# A nanobody against a YafQ family toxin

Our target is a bacterial YafQ family toxin, part of a type II toxin-antitoxin system. The site spans helices and neighboring strands, mixing charged and hydrophobic side chains.

The target: MLKPEFTGQFKKDYKRAVKRGCKPEKLEEVITLLCEEKPLPEKFRDHQLQNSRNYKGMRECHIEPDWLLIYRIEAERLVLELIRTGTHSDLF

Our starting nanobody: QVQLQESGGGLVQAGGSLRLSCAASGSIFSSNAVTWYRQAPGKQREWVATMPRYFEDIYASSVEGRFTLSRDNAKNTVYLQMNSLKPEDTAVYYCNLYLRSRDYWGQGTQVTVSS

Predicted starting complex, target first:
Amino acid sequence: MLKPEFTGQFKKDYKRAVKRGCKPEKLEEVITLLCEEKPLPEKFRDHQLQNSRNYKGMRECHIEPDWLLIYRIEAERLVLELIRTGTHSDLF
Amino acid sequence: QVQLQESGGGLVQAGGSLRLSCAASGSIFSSNAVTWYRQAPGKQREWVATMPRYFEDIYASSVEGRFTLSRDNAKNTVYLQMNSLKPEDTAVYYCNLYLRSRDYWGQGTQVTVSS
């Protein structure tokens, strides 16, 4: 099981998303699956961000169609890094 | 099936404290994130705080520093400790559990803060 880590920026992102009406429990569902290293269902459109300057080597999935989670797995440390969350406009 | 019941609301003077409880028929600790919402008359339901499964508790800016989440495994109960209460905290407080793509809600508990 991976241990989640996050920054002050992710915490700010989280608060902003919830204030706009996003349900925190939907984000928690995805984080749980990631921590348990289970394949994400196709609806979450999980993929690698290969062409992003800001997020090189990171992954992105869709909590909702326009609610993104950007994360990275540090396999040697068994860590799930929670990098950013928000709309595409917020993060790109 | 999971059933949630809030308790601990009441009338309190500004600056006072209350501790709300959310009791579950199932185990909250082994399951999922628990979220508190509140709704004042004539207003939309407002997020208050979340106890995530895997990382630190997160609070709305309006309550951060005053409210604290905790849990008691033996009682299958999550608590919301509310300190330094203000009249604007007056609302019905609801707990929510999201499990297997379903929301579970309690009936709510009234908190009234008088000035």

Every structure and outcome here is computed, and none has been checked by experiment. Numbering runs sequentially along each chain, without an antibody scheme. Substitutions are always in the binder, and each mutant is built from, and compared with, the best design so far: the incumbent.

## I58L

We begin in CDR2, where Ile58 rests against the target's Tyr14 and Lys15. With I58L, the complex is predicted to hold about as before. Leucine keeps those neighbors, so the isomers seem interchangeable, and the incumbent stays.

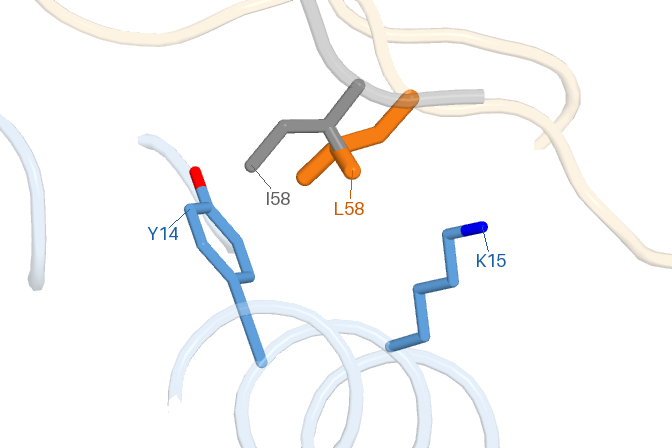
I58L, with the old side chain gray, the new one orange, and target Tyr14 and Lys15 blue. The close-ups each come from a single predicted structure, whose polar contacts are dashed; the text follows the consensus of the predictions, so the two can differ.

## Y54W

The binder's Tyr54 touches the target's Met1, Pro4, Thr32 and Cys35 and hydrogen-bonds to Glu36. In the presence of Y54W, modeled binding appears essentially unaffected. Tryptophan loses the hydrogen bond but reaches target Phe6, Glu28 and Ile31, which may compensate. We keep tyrosine.

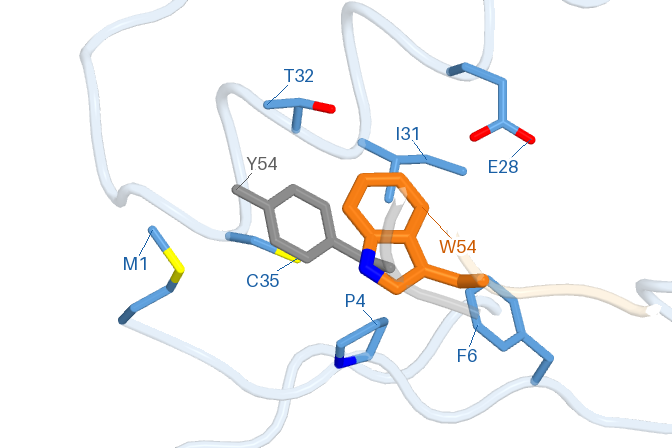
Y54W among target Pro4, Phe6, Ile31 and Thr32.

## R53E

The binder's Arg53 has a backbone hydrogen bond with target Glu28, leans on Thr32 and forms a salt bridge with Glu36. The R53E mutant is predicted to perform worse than the incumbent. No reliable pose emerges, but the target's glutamates plausibly repel another acid.

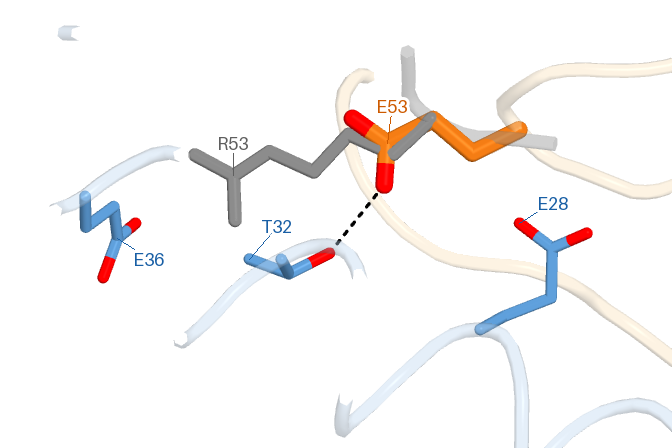
R53E beside target Glu28, Thr32 and Glu36.

## Y54T

Back to Tyr54, whose ring lies against target Pro4 and Thr32. Owing to Y54T, the modeled complex weakens. Threonine only grazes the target, and the binder's Tyr37 loses its hydrogen bond to target Glu25. This side chain is probably too short to fill the space.

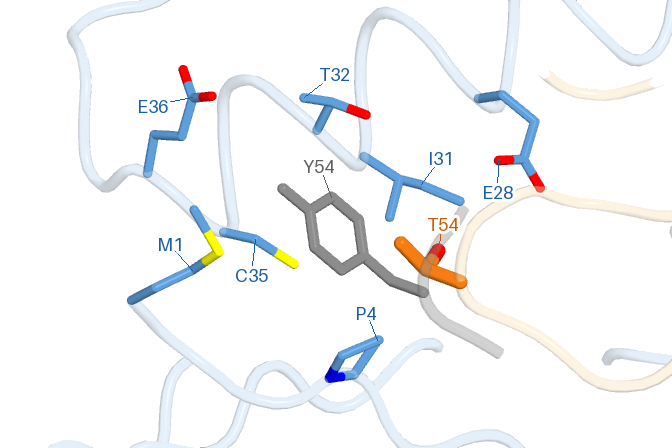
Y54T with target Pro4, Glu28, Ile31 and Glu36.

## Y54N+E56L+D103E

Alongside Tyr54, we change Glu56, which touches target Phe6 and pairs with Lys11, and CDR3's Asp103, near target Glu25. With these substitutions, predicted binding appears greatly diminished. The pose is uncertain; losing the ring is a suspect, but we cannot separate the effects.

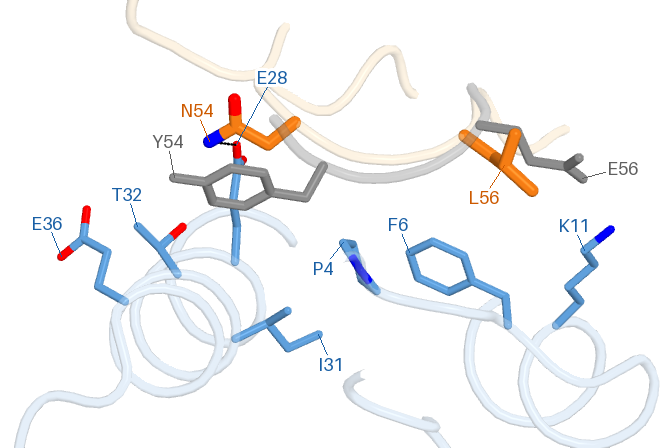
Y54N+E56L with target Phe6, Lys11, Thr32 and Glu36.

## I58W+Y98F+D103L

Ile58 lies on target Tyr14 and Lys15, the binder's Tyr98 hydrogen-bonds to target Glu29, and its Asp103 faces target Glu25. This mutant is predicted to fare worse than the incumbent. Phenylalanine lacks the bonding hydroxyl and tryptophan may crowd its neighbors, though without a dependable pose these remain guesses.

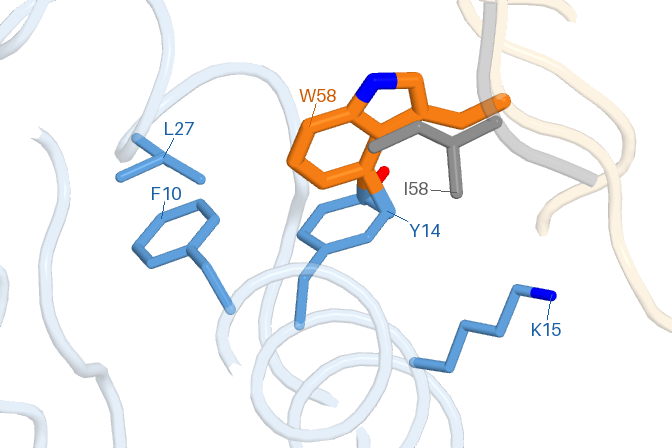
I58W near target Phe10, Tyr14, Lys15 and Leu27.

## Y54E

Now glutamate replaces the tyrosine that hydrogen-bonds to target Glu36. Owing to Y54E, the predicted complex weakens sharply. Its geometry is unresolved, but the substitution likely both removes aromatic packing and brings like charges together.

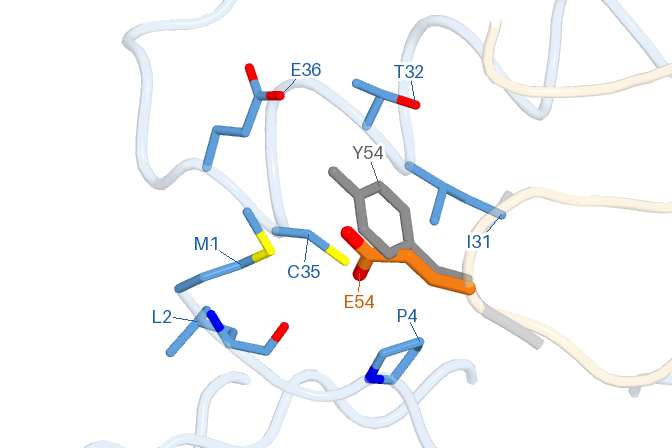
Y54E laid onto the earlier pose, with target Pro4, Thr32 and Glu36.

## A33R

In CDR1, little Ala33 sits against target Glu28. In the presence of A33R, computed binding appears diminished, with no settled pose. The charge looks complementary, so perhaps there is simply no room for arginine.

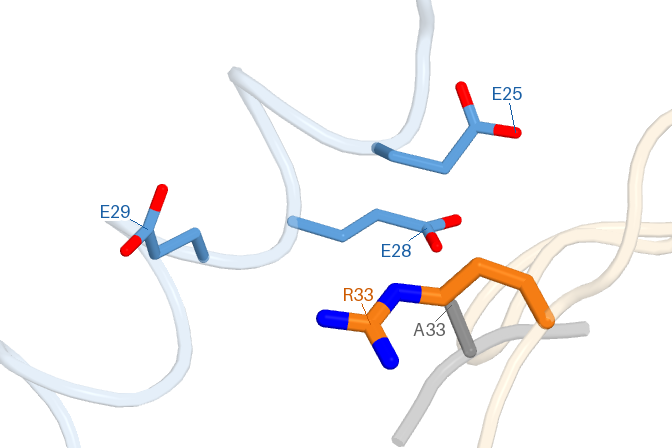
A33R near target Glu25, Glu28 and Glu29.

## T50P+Y54G+I58F

The binder's Thr50 brushes target Tyr14 and Pro24, while its Tyr54 and Ile58 cover target Pro4 and Lys15, respectively. The mutant is predicted to perform far worse than the incumbent and cannot be placed reliably. Proline and glycine could distort CDR2, on top of the lost tyrosine ring.

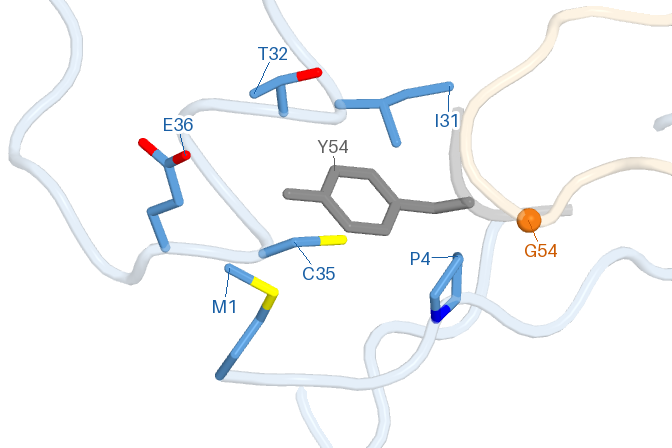
Y54G with target Met1, Pro4, Thr32 and Cys35.

## R53K+E56W+Y59W

Arg53 and Glu56 form salt bridges with target Glu36 and Lys11, and the binder's Tyr59 skims target Lys15. With all three replaced, the modeled complex holds about as before. Those bridges disappear, but the new Trp56 lies against target Lys11 and Tyr14, so packing may offset lost charge pairing. The incumbent stays.

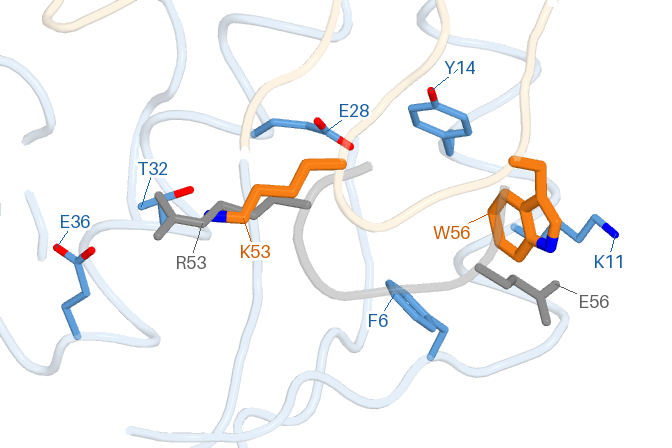
R53K+E56W with target Lys11, Tyr14, Glu28 and Glu36.

## T35S+Y54R+I58Q

CDR1's Thr35 lightly touches target Pro24 and Glu25; it changes along with the binder side chains covering target Pro4 and Lys15. In their new combination, predicted binding appears much diminished. No trustworthy pose results, but polar replacements for Tyr54 and Ile58 may sacrifice hydrophobic contact.

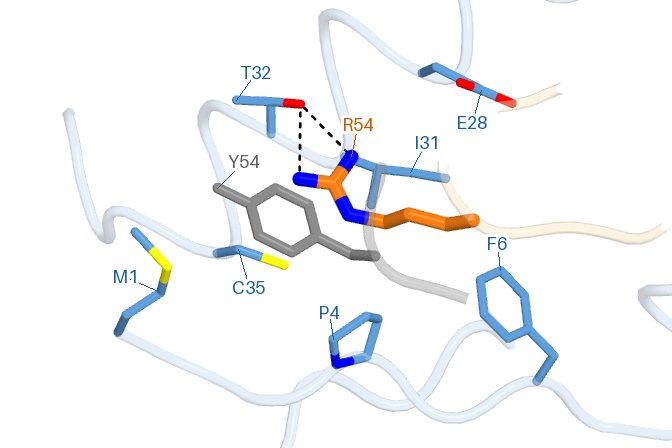
Y54R among target Pro4, Phe6, Glu28 and Ile31.

## F55L

The binder's Phe55 nestles among target Phe6, Tyr14, Glu28 and Ile31. The F55L mutant is predicted to perform better than the incumbent, and replaces it. Leucine keeps target Phe6 and Tyr14, while the binder's Ile58 reaches target Val18 and its Glu56 loses the salt bridge. A smaller hydrophobe may let the loop settle more comfortably.

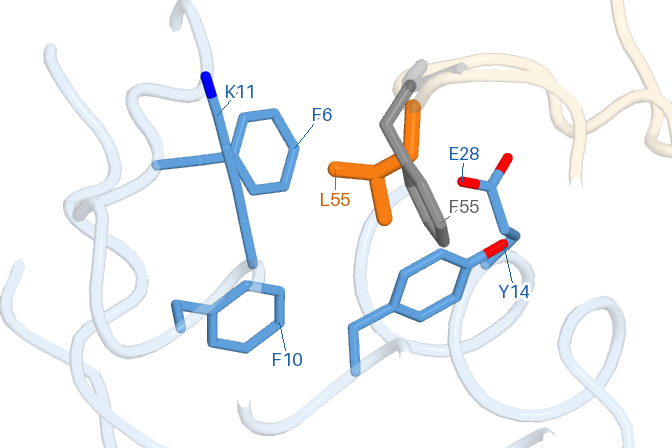
F55L, the old binder laid onto the new pose, with target Phe6, Tyr14 and Glu28.

## R53V

In this incumbent, Arg53 holds only its backbone hydrogen bond to target Glu28. With R53V, the complex is expected to stay much as it was. Valine preserves that bond, suggesting the positive charge is dispensable here. Arginine remains in the incumbent.

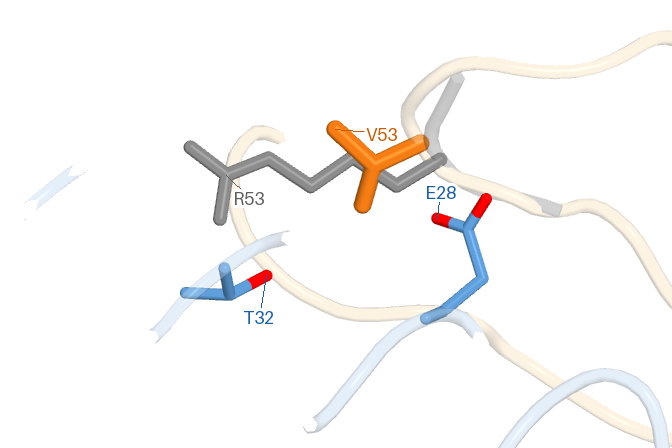
R53V beside target Glu28 and Thr32.

## T35F+P52F+D103N

Thr35 now hydrogen-bonds to target Glu25, the binder's Asp103 sits near that same acid, and its Pro52 hardly reaches target Tyr14 and Glu28. In the presence of these substitutions, predicted binding appears greatly enhanced, and we carry all three forward.

The pose shifts. The binder's Phe35 covers target Pro24, Glu25 and Glu28, its Phe52 meets target Tyr14 and Glu28, and its Asn103 hydrogen-bonds to target Glu25. The rings probably fill gaps, since even glutamate offers a carbon stem to pack against, while the amide relieves repulsion. We cannot credit any one substitution.

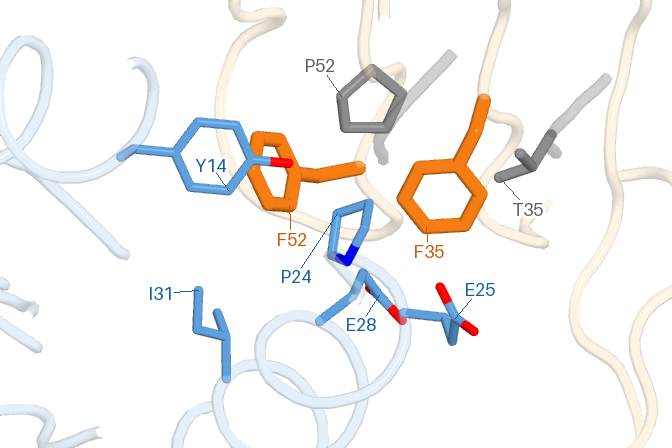
T35F+P52F against target Tyr14, Pro24, Glu25 and Glu28.

## T50L

In the shifted pose, Thr50 both touches and hydrogen-bonds to target Tyr14. The T50L mutant is predicted to do far worse than the incumbent. Leucine meets target Pro24 instead, the pose moves again, and the binder's Trp47 leaves target Tyr14 and Lys15. A small polar side chain seems important here.

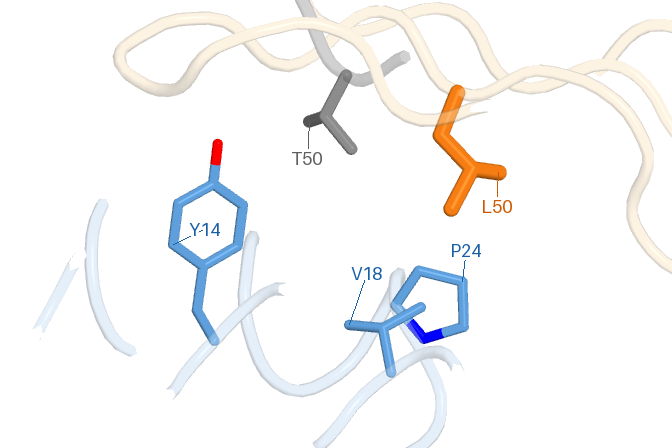
T50L with target Tyr14, Val18 and Pro24.

## R53T+L55Y+Y98E

Arg53 again pairs with target Glu36. The binder's Leu55 sits among target Pro4, Glu5, Phe6 and Leu82, and its Tyr98 on target Glu25. Owing to these substitutions, the modeled complex weakens greatly. In the binder, Thr53 loses steady contact, Tyr55 reaches target Lys11 and the Phe6 backbone, and Glu98 approaches target Glu29. Altered packing and repulsion may both contribute.

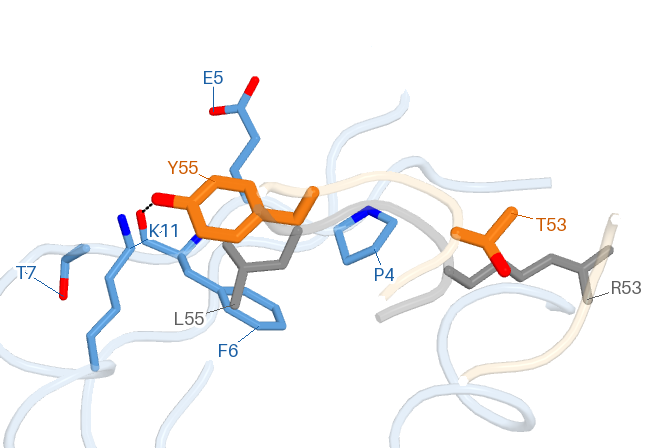
R53T+L55Y, the old binder laid onto the new pose, with target Pro4, Glu5, Phe6 and Lys11.

## Y98E

What about replacing only Tyr98, the ring on target Glu25? In the presence of Y98E, computed binding appears diminished. Glutamate still touches that residue, but the binder's Asn103 loses its hydrogen bond and its Phe35 leaves target Glu28. An added acid probably unsettles this acidic patch.

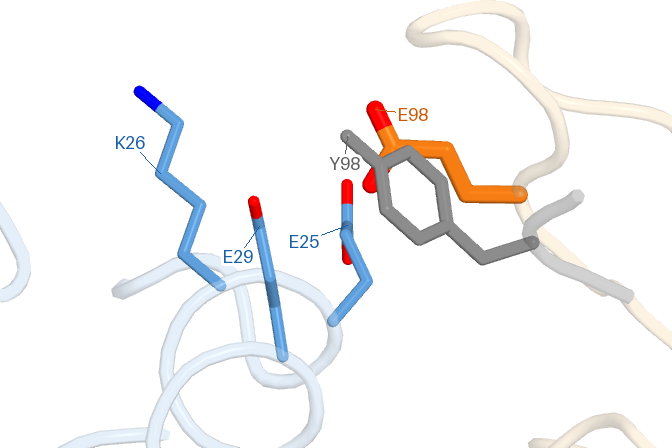
Y98E near target Glu25, Lys26 and Glu29.

## L55N

Leu55 lies against the target's strands, at Pro4, Glu5, Phe6 and Leu82. The L55N mutant is predicted to perform far worse than the incumbent. Asparagine finds no lasting contact, and the binder's Arg53 lets go of target Glu28 and Glu36. Since size changes little, polarity is the likely problem.

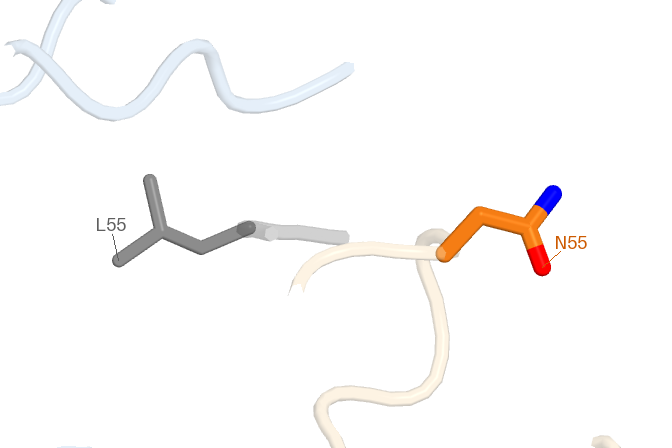
L55N, with the old binder laid onto the new pose.

## F52W+I58P+Y59W

The binder's Phe52 and Ile58 both press on target Tyr14, while its Tyr59 just reaches target Lys15. Owing to these substitutions, the predicted complex weakens severely. Without a credible pose, contacts offer no explanation, though bulky rings or proline's constrained backbone could disrupt CDR2.

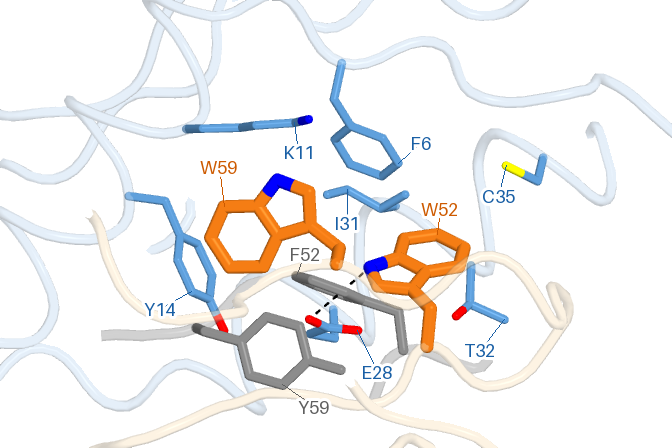
F52W+Y59W with target Phe6, Lys11, Tyr14 and Glu28.

## What this target wants

Our best design carries T35F+P52F+F55L+D103N. It is predicted to bind far better than the starting nanobody, with a confidently modeled interface.

Its sequence: QVQLQESGGGLVQAGGSLRLSCAASGSIFSSNAVFWYRQAPGKQREWVATMFRYLEDIYASSVEGRFTLSRDNAKNTVYLQMNSLKPEDTAVYYCNLYLRSRNYWGQGTQVTVSS

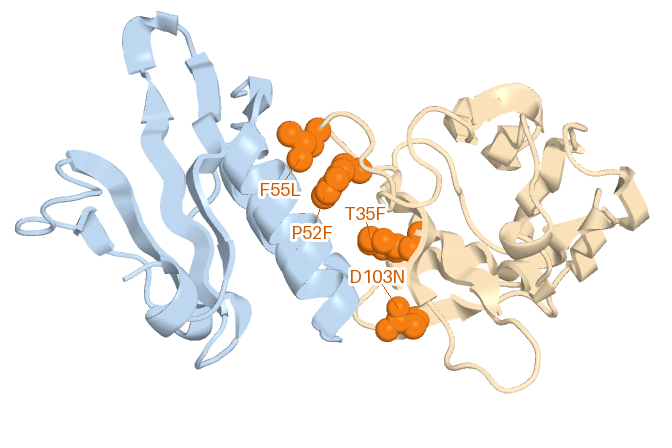
The final complex, with the target pale blue, the binder pale orange and the substituted side chains as orange spheres.

The predictions favor hydrophobic packing led by CDR2. That means phenylalanines at binder positions 35 and 52 against the target's helices, a large aromatic at 54, leucine at 55 against the strands, and an aliphatic side chain at 58, which joins framework Trp47 on target Tyr14. Around these, they favor a small hydrogen-bonding threonine at 50, with tyrosine at 98 and a neutral amide at 103 facing target Glu25. Remember that the gains at 35, 52 and 103 are seen only together.

The same predictions argue against acids at 53, 54 and 98, near the target's glutamates, and against arginine at 33, leucine at 50, a small side chain at 54 or a polar one at 55. Individual salt bridges appear negotiable, provided the packing stays snug.